Changes to a nanobody modelled against a UPF0033 domain-containing protein from Rhodobacterales

Target sequence: MKADDEIDASGLLCPLPVLRLRKKMKCLEKGLVIKIFSDDPAAEIDIPHFCMEGNHKILRKNISENGPGITFYIKKC

Starting nanobody, numbered sequentially: EVQLQASGGGLVQAGGSLRLSCAASRSDEDLFWFGWYRQAPGKQRELVASIFIDGFTLYPDSVKGRFAISRDNAENTVYLQMNSLKPEDTAVYYCNTVTEDERWFWGQGTQVTVSS

Modelled complex:
């Protein structure tokens, strides 16, 4: 799946992955897709919560095979 | 600038309760998130509670059901209610926040000691 923008939140503690996603979303055009990776355990919960509050759609969720981390592909709606 | 003042730590018996408070200085910024971290000697700092400006809360499994974070947005004050305390909860507890420009502000630690 292709993304129109990307955030690498490796090493960032809660709530920084969500904060960066929030800032990118303010500038993203409706309909475009952003990819975010986070190795913070809280990201499994706070990123989906952010998306639900902002009515953004999670298109894909990939859990890392070789260590901690999760990737989301999120469409701005 | 945000200055944080944490209080409410102390010595408590296992099974007991404590309530921590963290007052933030007056600020022109809305603080969208507050957190409580703890650090025991020889251990890494651990997030134990977080709360967003909309009231959404998040806890790790180690404290879920026992700890409750709340905030008073009018007073910029955050609370951590700790119930059913265990000796493994012994740590220095820190409150913190982060601004939208990713500047972190940390309170002084307050010691919580849970005796068996």
């Amino acid at each position: 799946m292709k993304a129109d923008d990307e955030i690498d939140a490796s090493g960032l503690l809660c709530p920084l992955p969500v904060l960066r996603l929030r800032k990118k979303m303010k500038c993203l055009e409706k309909g475009l897709v952003i990819k975010i990776f986070s190795d913070d355990p809280a990201a499994e919960i706070d990123i989906p919560h952010f998306c639900m509050e902002g009515n953004h759609k999670i298109l894909r969720k990939n859990i890392s095979e070789n260590g901690p981390g999760i990737t989301f592909y999120i469409k701005k709606c | 600038e945000v200055q944080l003042q944490a209080s409410g730590g102390g010595l408590v018996q296992a099974g007991g309760s404590l309530r921590l408070s963290c007052a933030a200085s007056r600020s022109d910024e809305d603080l969208f998130w507050f957190g409580w971290y703890r650090q025991a000697p020889g251990k890494q700092r651990e997030l134990v509670a977080s709360i967003f400006i909309d009231g959404f809360t998040l806890y790790p499994d180690s404290v879920k059901g026992r700890f409750a974070i709340s905030r008073d947005n009018a007073e910029n004050t955050v609370y951590l209610q700790m119930n059913s305390l265990k000796p493994e909860d012994t740590a220095v507890y820190y409150c913190n926040t982060v601004t939208e420009d990713e500047r972190w502000f940390w309170g002084q630690g307050t010691q919580v000691t849970v005796s068996s």

All structures and effects described here are computational predictions, untested by experiment.

(1) Upon the change F32Y, the complex with the target is predicted to form more readily. In CDR1, F32 lies against target P15 and L19, whereas Y32 lies against V18, L19 and R22. Tyrosine keeps a ring for the hydrophobic residues and adds a hydroxyl that may suit the polar edge near R22. This mutant becomes the parent sequence.

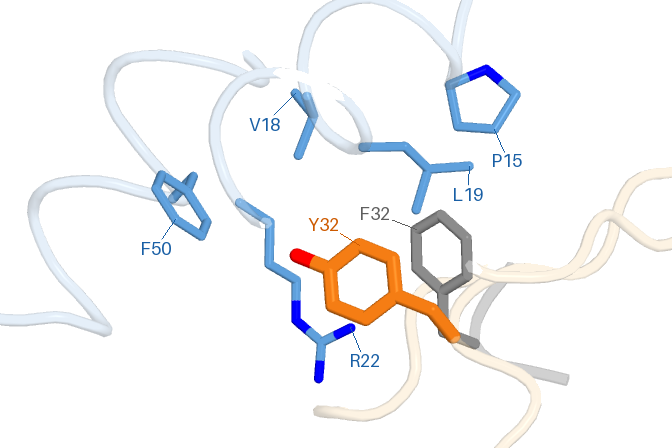
F32Y beside target P15, V18, L19, R22 and F50, with the old side chain gray, the new one orange and target residues blue. In every panel, a dashed line is a polar contact in that particular model; some don't hold up in repeat predictions, and the text doesn't count them.

(2) The predicted effect of Y32D/E102R on binding is strongly detrimental. No reliable binding mode emerges. In the parent, E102 in CDR3 rests against target L16 and R20 and forms a salt bridge with R20. Arginine would turn that attraction into repulsion, while D32 would put a charge beside target V18 and L19. Either could account for the loss.

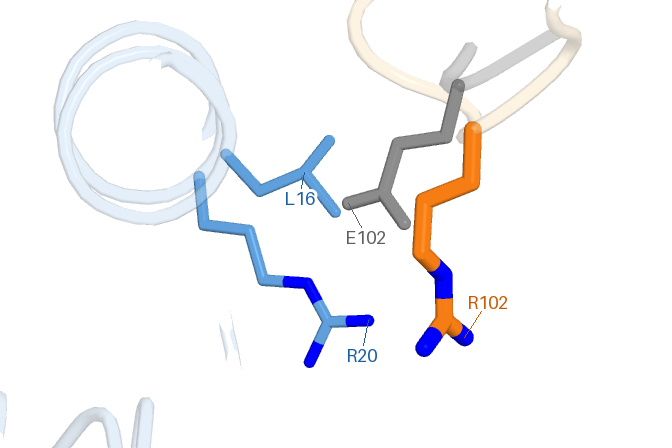
E102R near target L16 and R20, with the mutant superposed on the parent's pose.

(3) The next mutant carries W33Y/I53R/R103E and is predicted to bind more loosely than the parent sequence. Residue 33 adds target C14 to its P15 contact, and residue 103 has no stable contact in either form. R53 in CDR2, however, brings a positive charge near target R22, where repulsion is plausible. Binder Y32 also trades R22 for P15, and E100 loses its salt bridge with target K26.

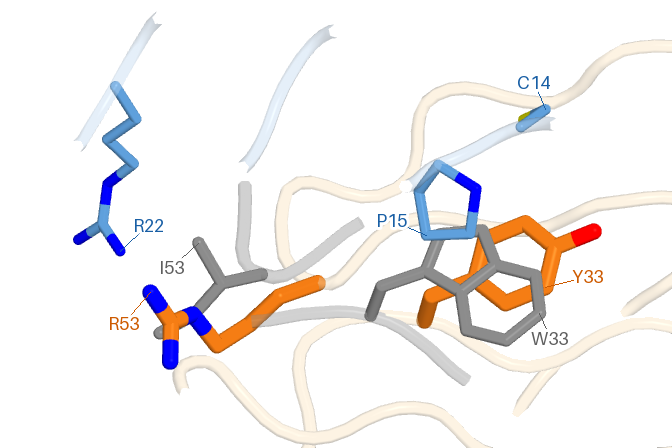
W33Y/I53R with target C14, P15 and R22.

(4) Introducing V98R/E102Y greatly lowers the binder's predicted affinity. V98 in CDR3 sits on target P15 and L19, a nonpolar surface probably ill suited to a long, charged arginine, and Y102 cannot form the salt bridge with target R20. The mutant cannot be placed with confidence, so both explanations are inferred from the parent.

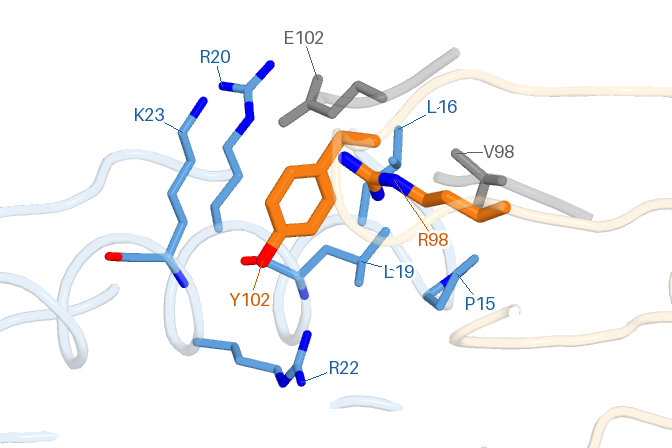
V98R/E102Y near target P15, L16, L19, R20, R22 and K23, with the mutant superposed on the parent's pose.

(5) The interaction between the target and the Y32D/V98L/T99W mutant is predicted to suffer severely. Again the binding mode is unresolved. D32 removes the ring from target V18, L19 and R22, while L98 and W99 add bulk near L19, which T99 only grazes. Lost packing and crowding are both possible causes.

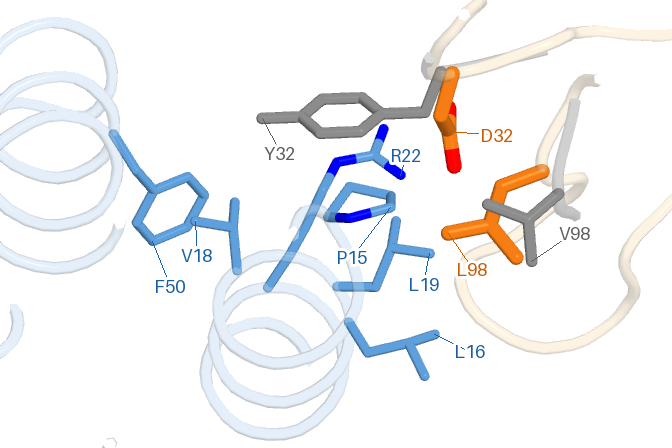
Y32D/V98L near target P15, L16, V18, L19, R22 and F50, with the mutant superposed on the parent's pose.

(6) With S50N/F52Y, the modelled complex forms more readily. In CDR2, F52 only brushes target C14, P15, V18 and D46. Y52 settles against the last three and hydrogen-bonds to D46, which binder F56 now contacts too. Residue 50 remains marginal to target C14, so the new hydroxyl is the likelier contributor, although it is not tested alone. Both changes enter the parent sequence.

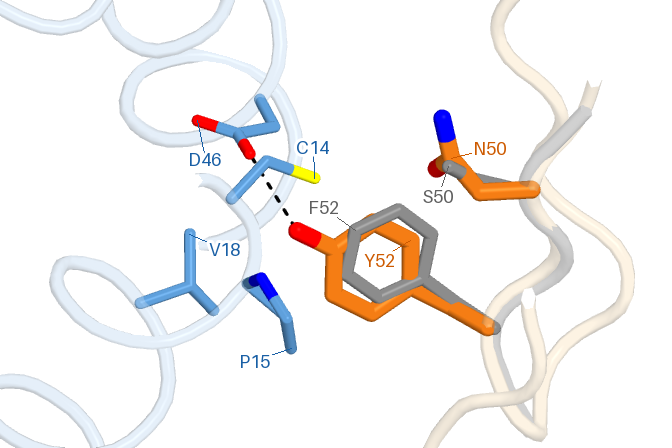
S50N/F52Y with target C14, P15, V18 and D46.

(7) The effect of V98L/E100Y/E102Y on predicted binding is highly unfavorable. No dependable pose is found. The parent's E100 pairs with target R22 and K26, and its E102 with R20, so the mutant strips both acids from this basic surface. Leucine may also fit target P15 and L19 less well than valine does.

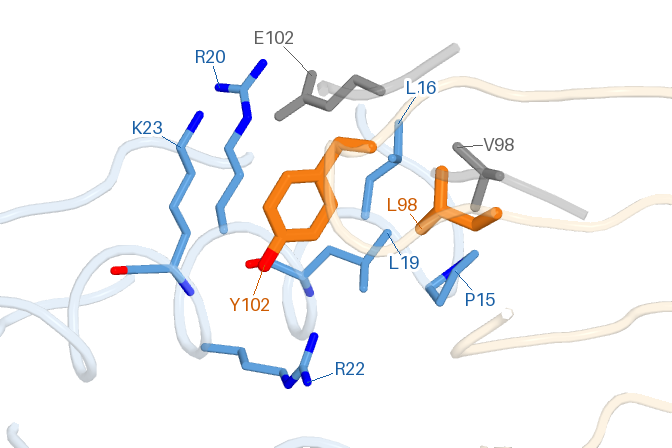
V98L/E102Y near target P15, L16, L19, R20, R22 and K23, with the mutant superposed on the parent's pose.

(8) Here W33Y/F56Y/E100D is evaluated, and the result is a much looser predicted binder than the parent sequence. F56 in CDR2 covers target I45, D46 and H49, but Y56 keeps only H49, and binder L58 loses D46. The shorter D100 forfeits the salt bridges with target R22 and K26, and Y33 retains P15 but not C14. Contacts thus thin out across the site.

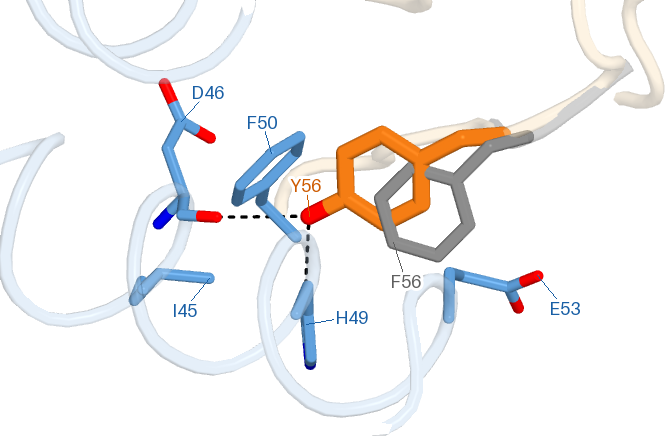
F56Y with target I45, D46, H49, F50 and E53, with the parent superposed on the mutant's pose.

(9) Introducing D54S/F56Y/E102T sharply reduces the expected affinity. The mutant has no trustworthy placement. Serine relieves D54's proximity to the like-charged target E53 but may sacrifice its hydrogen bond to H49. The ring beside target I45 becomes more polar, and T102 gives up the charge pairing with R20. These effects cannot be separated.

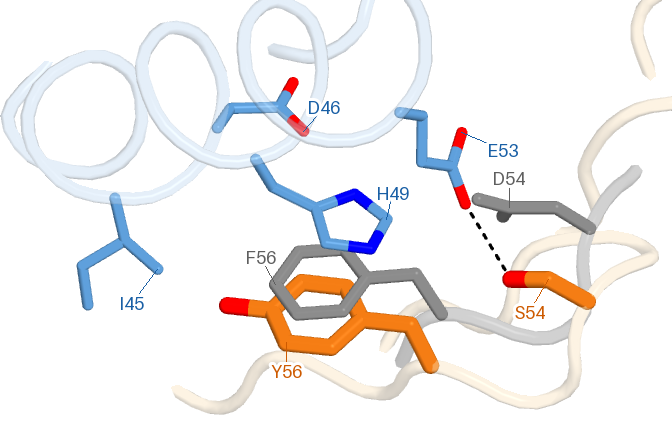
D54S/F56Y with target I45, D46, H49 and E53.

(10) The target's interaction with the W33Y/E100Y/W104Q mutant is predicted to benefit. Y33 preserves the contacts with target C14 and P15. Y100 replaces the salt bridges to R22 and K26 with packing against R22, while Q104 only skims L16, where tryptophan covered P15 and L16. Elsewhere, binder Y32 trades R22 for P15, E102 gains L19, Y52 loses V18 and L58 loses D46. This mixed balance does not clearly explain the gain. All three changes join the parent sequence.

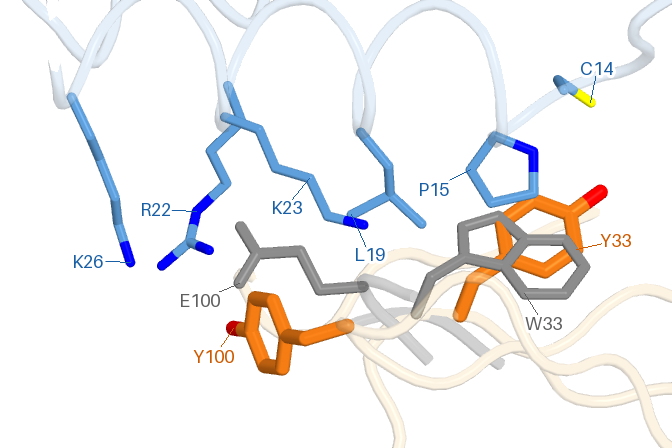
W33Y/E100Y with target C14, P15, L19, R22, K23 and K26.

(11) Upon the changes Y33W/N50S/Y100E, the complex is expected to form less readily. W33 contacts target C14 and P15 just as tyrosine does, and residue 50 stays at the fringe of C14. E100 restores a salt bridge with target R22 in place of ring packing. An exposed ion pair may be worth less here than an aromatic face against arginine, though the other reversions could contribute.

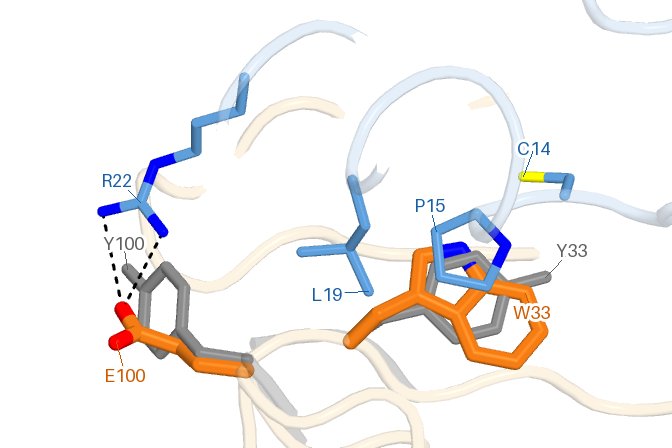
Y33W/Y100E with target C14, P15, L19 and R22.

(12) The computed effect of F56Y/L58Y on binding is markedly detrimental. Y56 keeps target I45, D46 and H49, and Y58 adds A42 to leucine's contact with I45, so the contacts do not explain the loss. Burying hydroxyls against this partly hydrophobic helix may be costly. F56Y also features in mutants 8 and 9, but never alone.

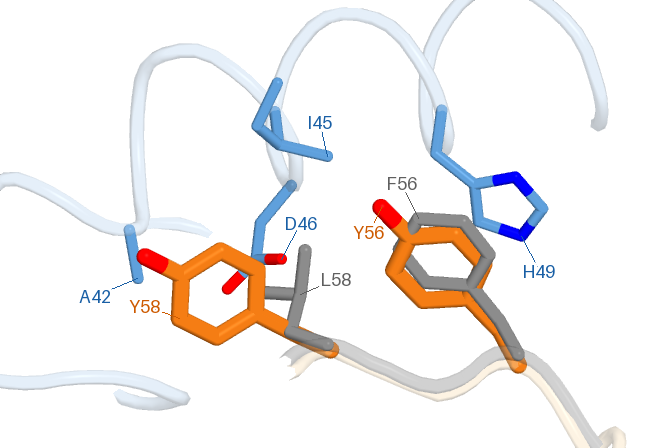
F56Y/L58Y with target A42, I45, D46 and H49.

(13) The mutant bearing Y33F/Y52I/D54G is modelled as a looser binder than the parent sequence. F33 still meets target C14 and P15. I52, however, loses the packing on P15 and D46 and the hydrogen bond to D46, and only grazes H49. G54 gives up the hydrogen bond to H49, and binder F56 loses D46. The weakened CDR2 contacts are the likely cause.

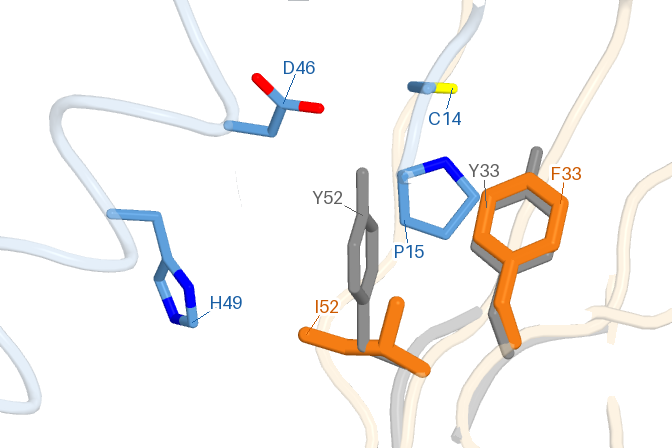
Y33F/Y52I with target C14, P15, D46 and H49.

(14) Introducing E29S/Y33W/Y52F lowers the predicted affinity substantially. The binder shifts: F52 leaves target P15 and D46 for R22, and W33 exchanges C14 for L19. Binder D54 abandons H49 for salt bridges with R22 and K26, which evidently do not compensate. Residue 29 makes no stable contact before or after. The shift is consistent with the Y52 hydroxyl helping to anchor CDR2.

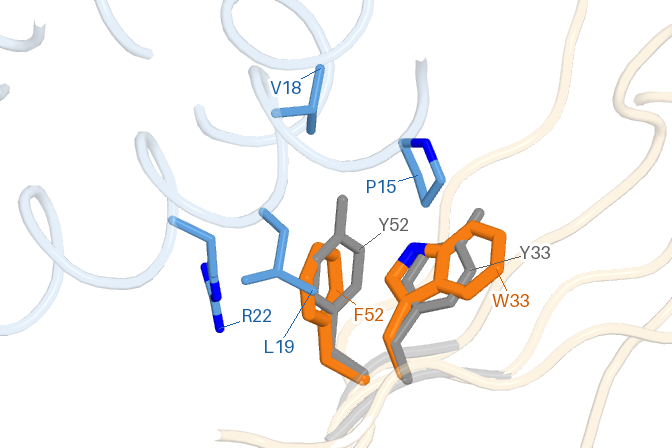
Y33W/Y52F with target P15, V18, L19 and R22, with the parent superposed on the mutant's pose.

(15) The interaction between the target and the E29D/N50S/Q104V mutant benefits in the model. V104 in CDR3 rests against target L16, which glutamine only skims, and binder L58 gains A42. Residue 29 still has no lasting contact, and residue 50 remains peripheral to C14. A compact hydrophobic group meeting leucine is the most plausible source of the gain. This mutant becomes the parent sequence.

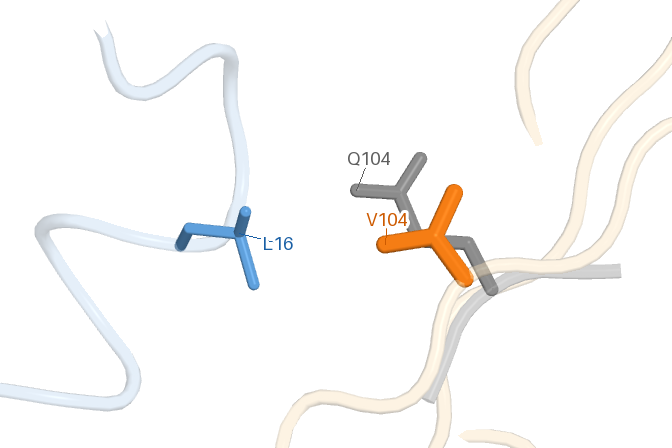
Q104V with target L16.

(16) With Y100K/E102W/V104L, the complex is predicted to form far less readily. K100 loses target R22, perhaps through charge repulsion. W102 lies on L19 and R22 but gives up L16 and the R20 salt bridge, while L104 makes only glancing contacts. Binder Y32 moves from P15 and L19 to E53, and Y52 also loses P15, suggesting that the interface has slipped.

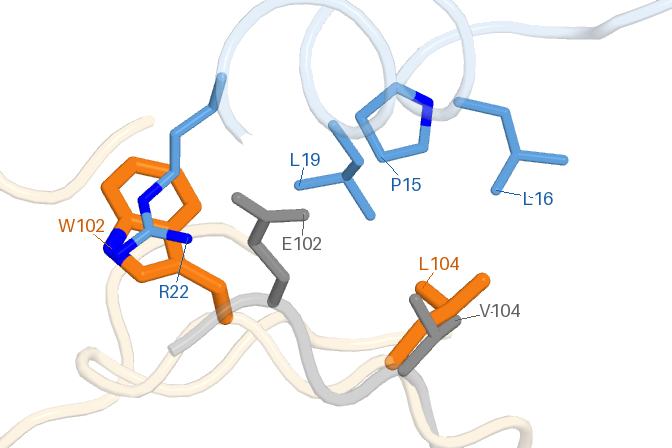
E102W/V104L with target P15, L16, L19 and R22, with the parent superposed on the mutant's pose.

The best design is mutant 15, which differs from the start by E29D/F32Y/W33Y/F52Y/E100Y/W104V. It is predicted to bind far better than the starting nanobody, with a confidently modelled interface.

Final sequence: EVQLQASGGGLVQAGGSLRLSCAASRSDDDLYYFGWYRQAPGKQRELVASIYIDGFTLYPDSVKGRFAISRDNAENTVYLQMNSLKPEDTAVYYCNTVTYDERVFWGQGTQVTVSS

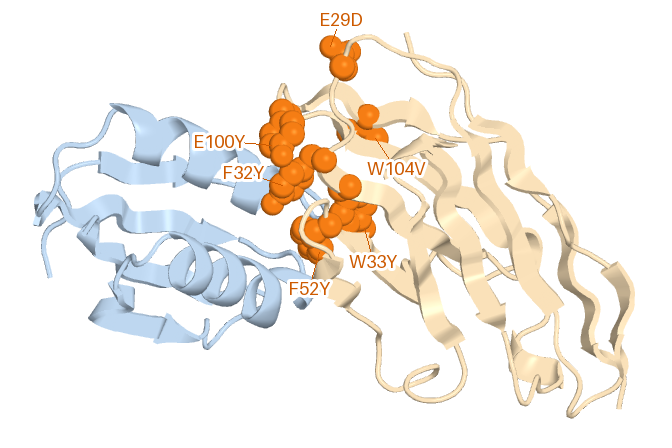
The final complex, with the target pale blue, the binder pale orange and side chains that differ from the start as orange spheres.

The predictions favor a binder that covers the target's hydrophobic patch at C14, P15, L16 and L19 with tyrosines at 32 and 33 and compact valines at 98 and 104. On the neighboring basic residues, they favor an acid at 102 to pair with target R20 and a tyrosine at 100 against R22. Along the target's other helix, they favor binder Y52 hydrogen-bonded to D46, D54 hydrogen-bonded to H49, and nonpolar F56 and L58 over I45.

The predictions disfavor positive charge facing target R20 or R22, aspartate at binder position 32, larger residues at 98, tyrosine at 56, and replacement of Y52 or E102. Apart from F32Y, every change is evaluated in combination, so these preferences are inferred from shared patterns and modelled contacts.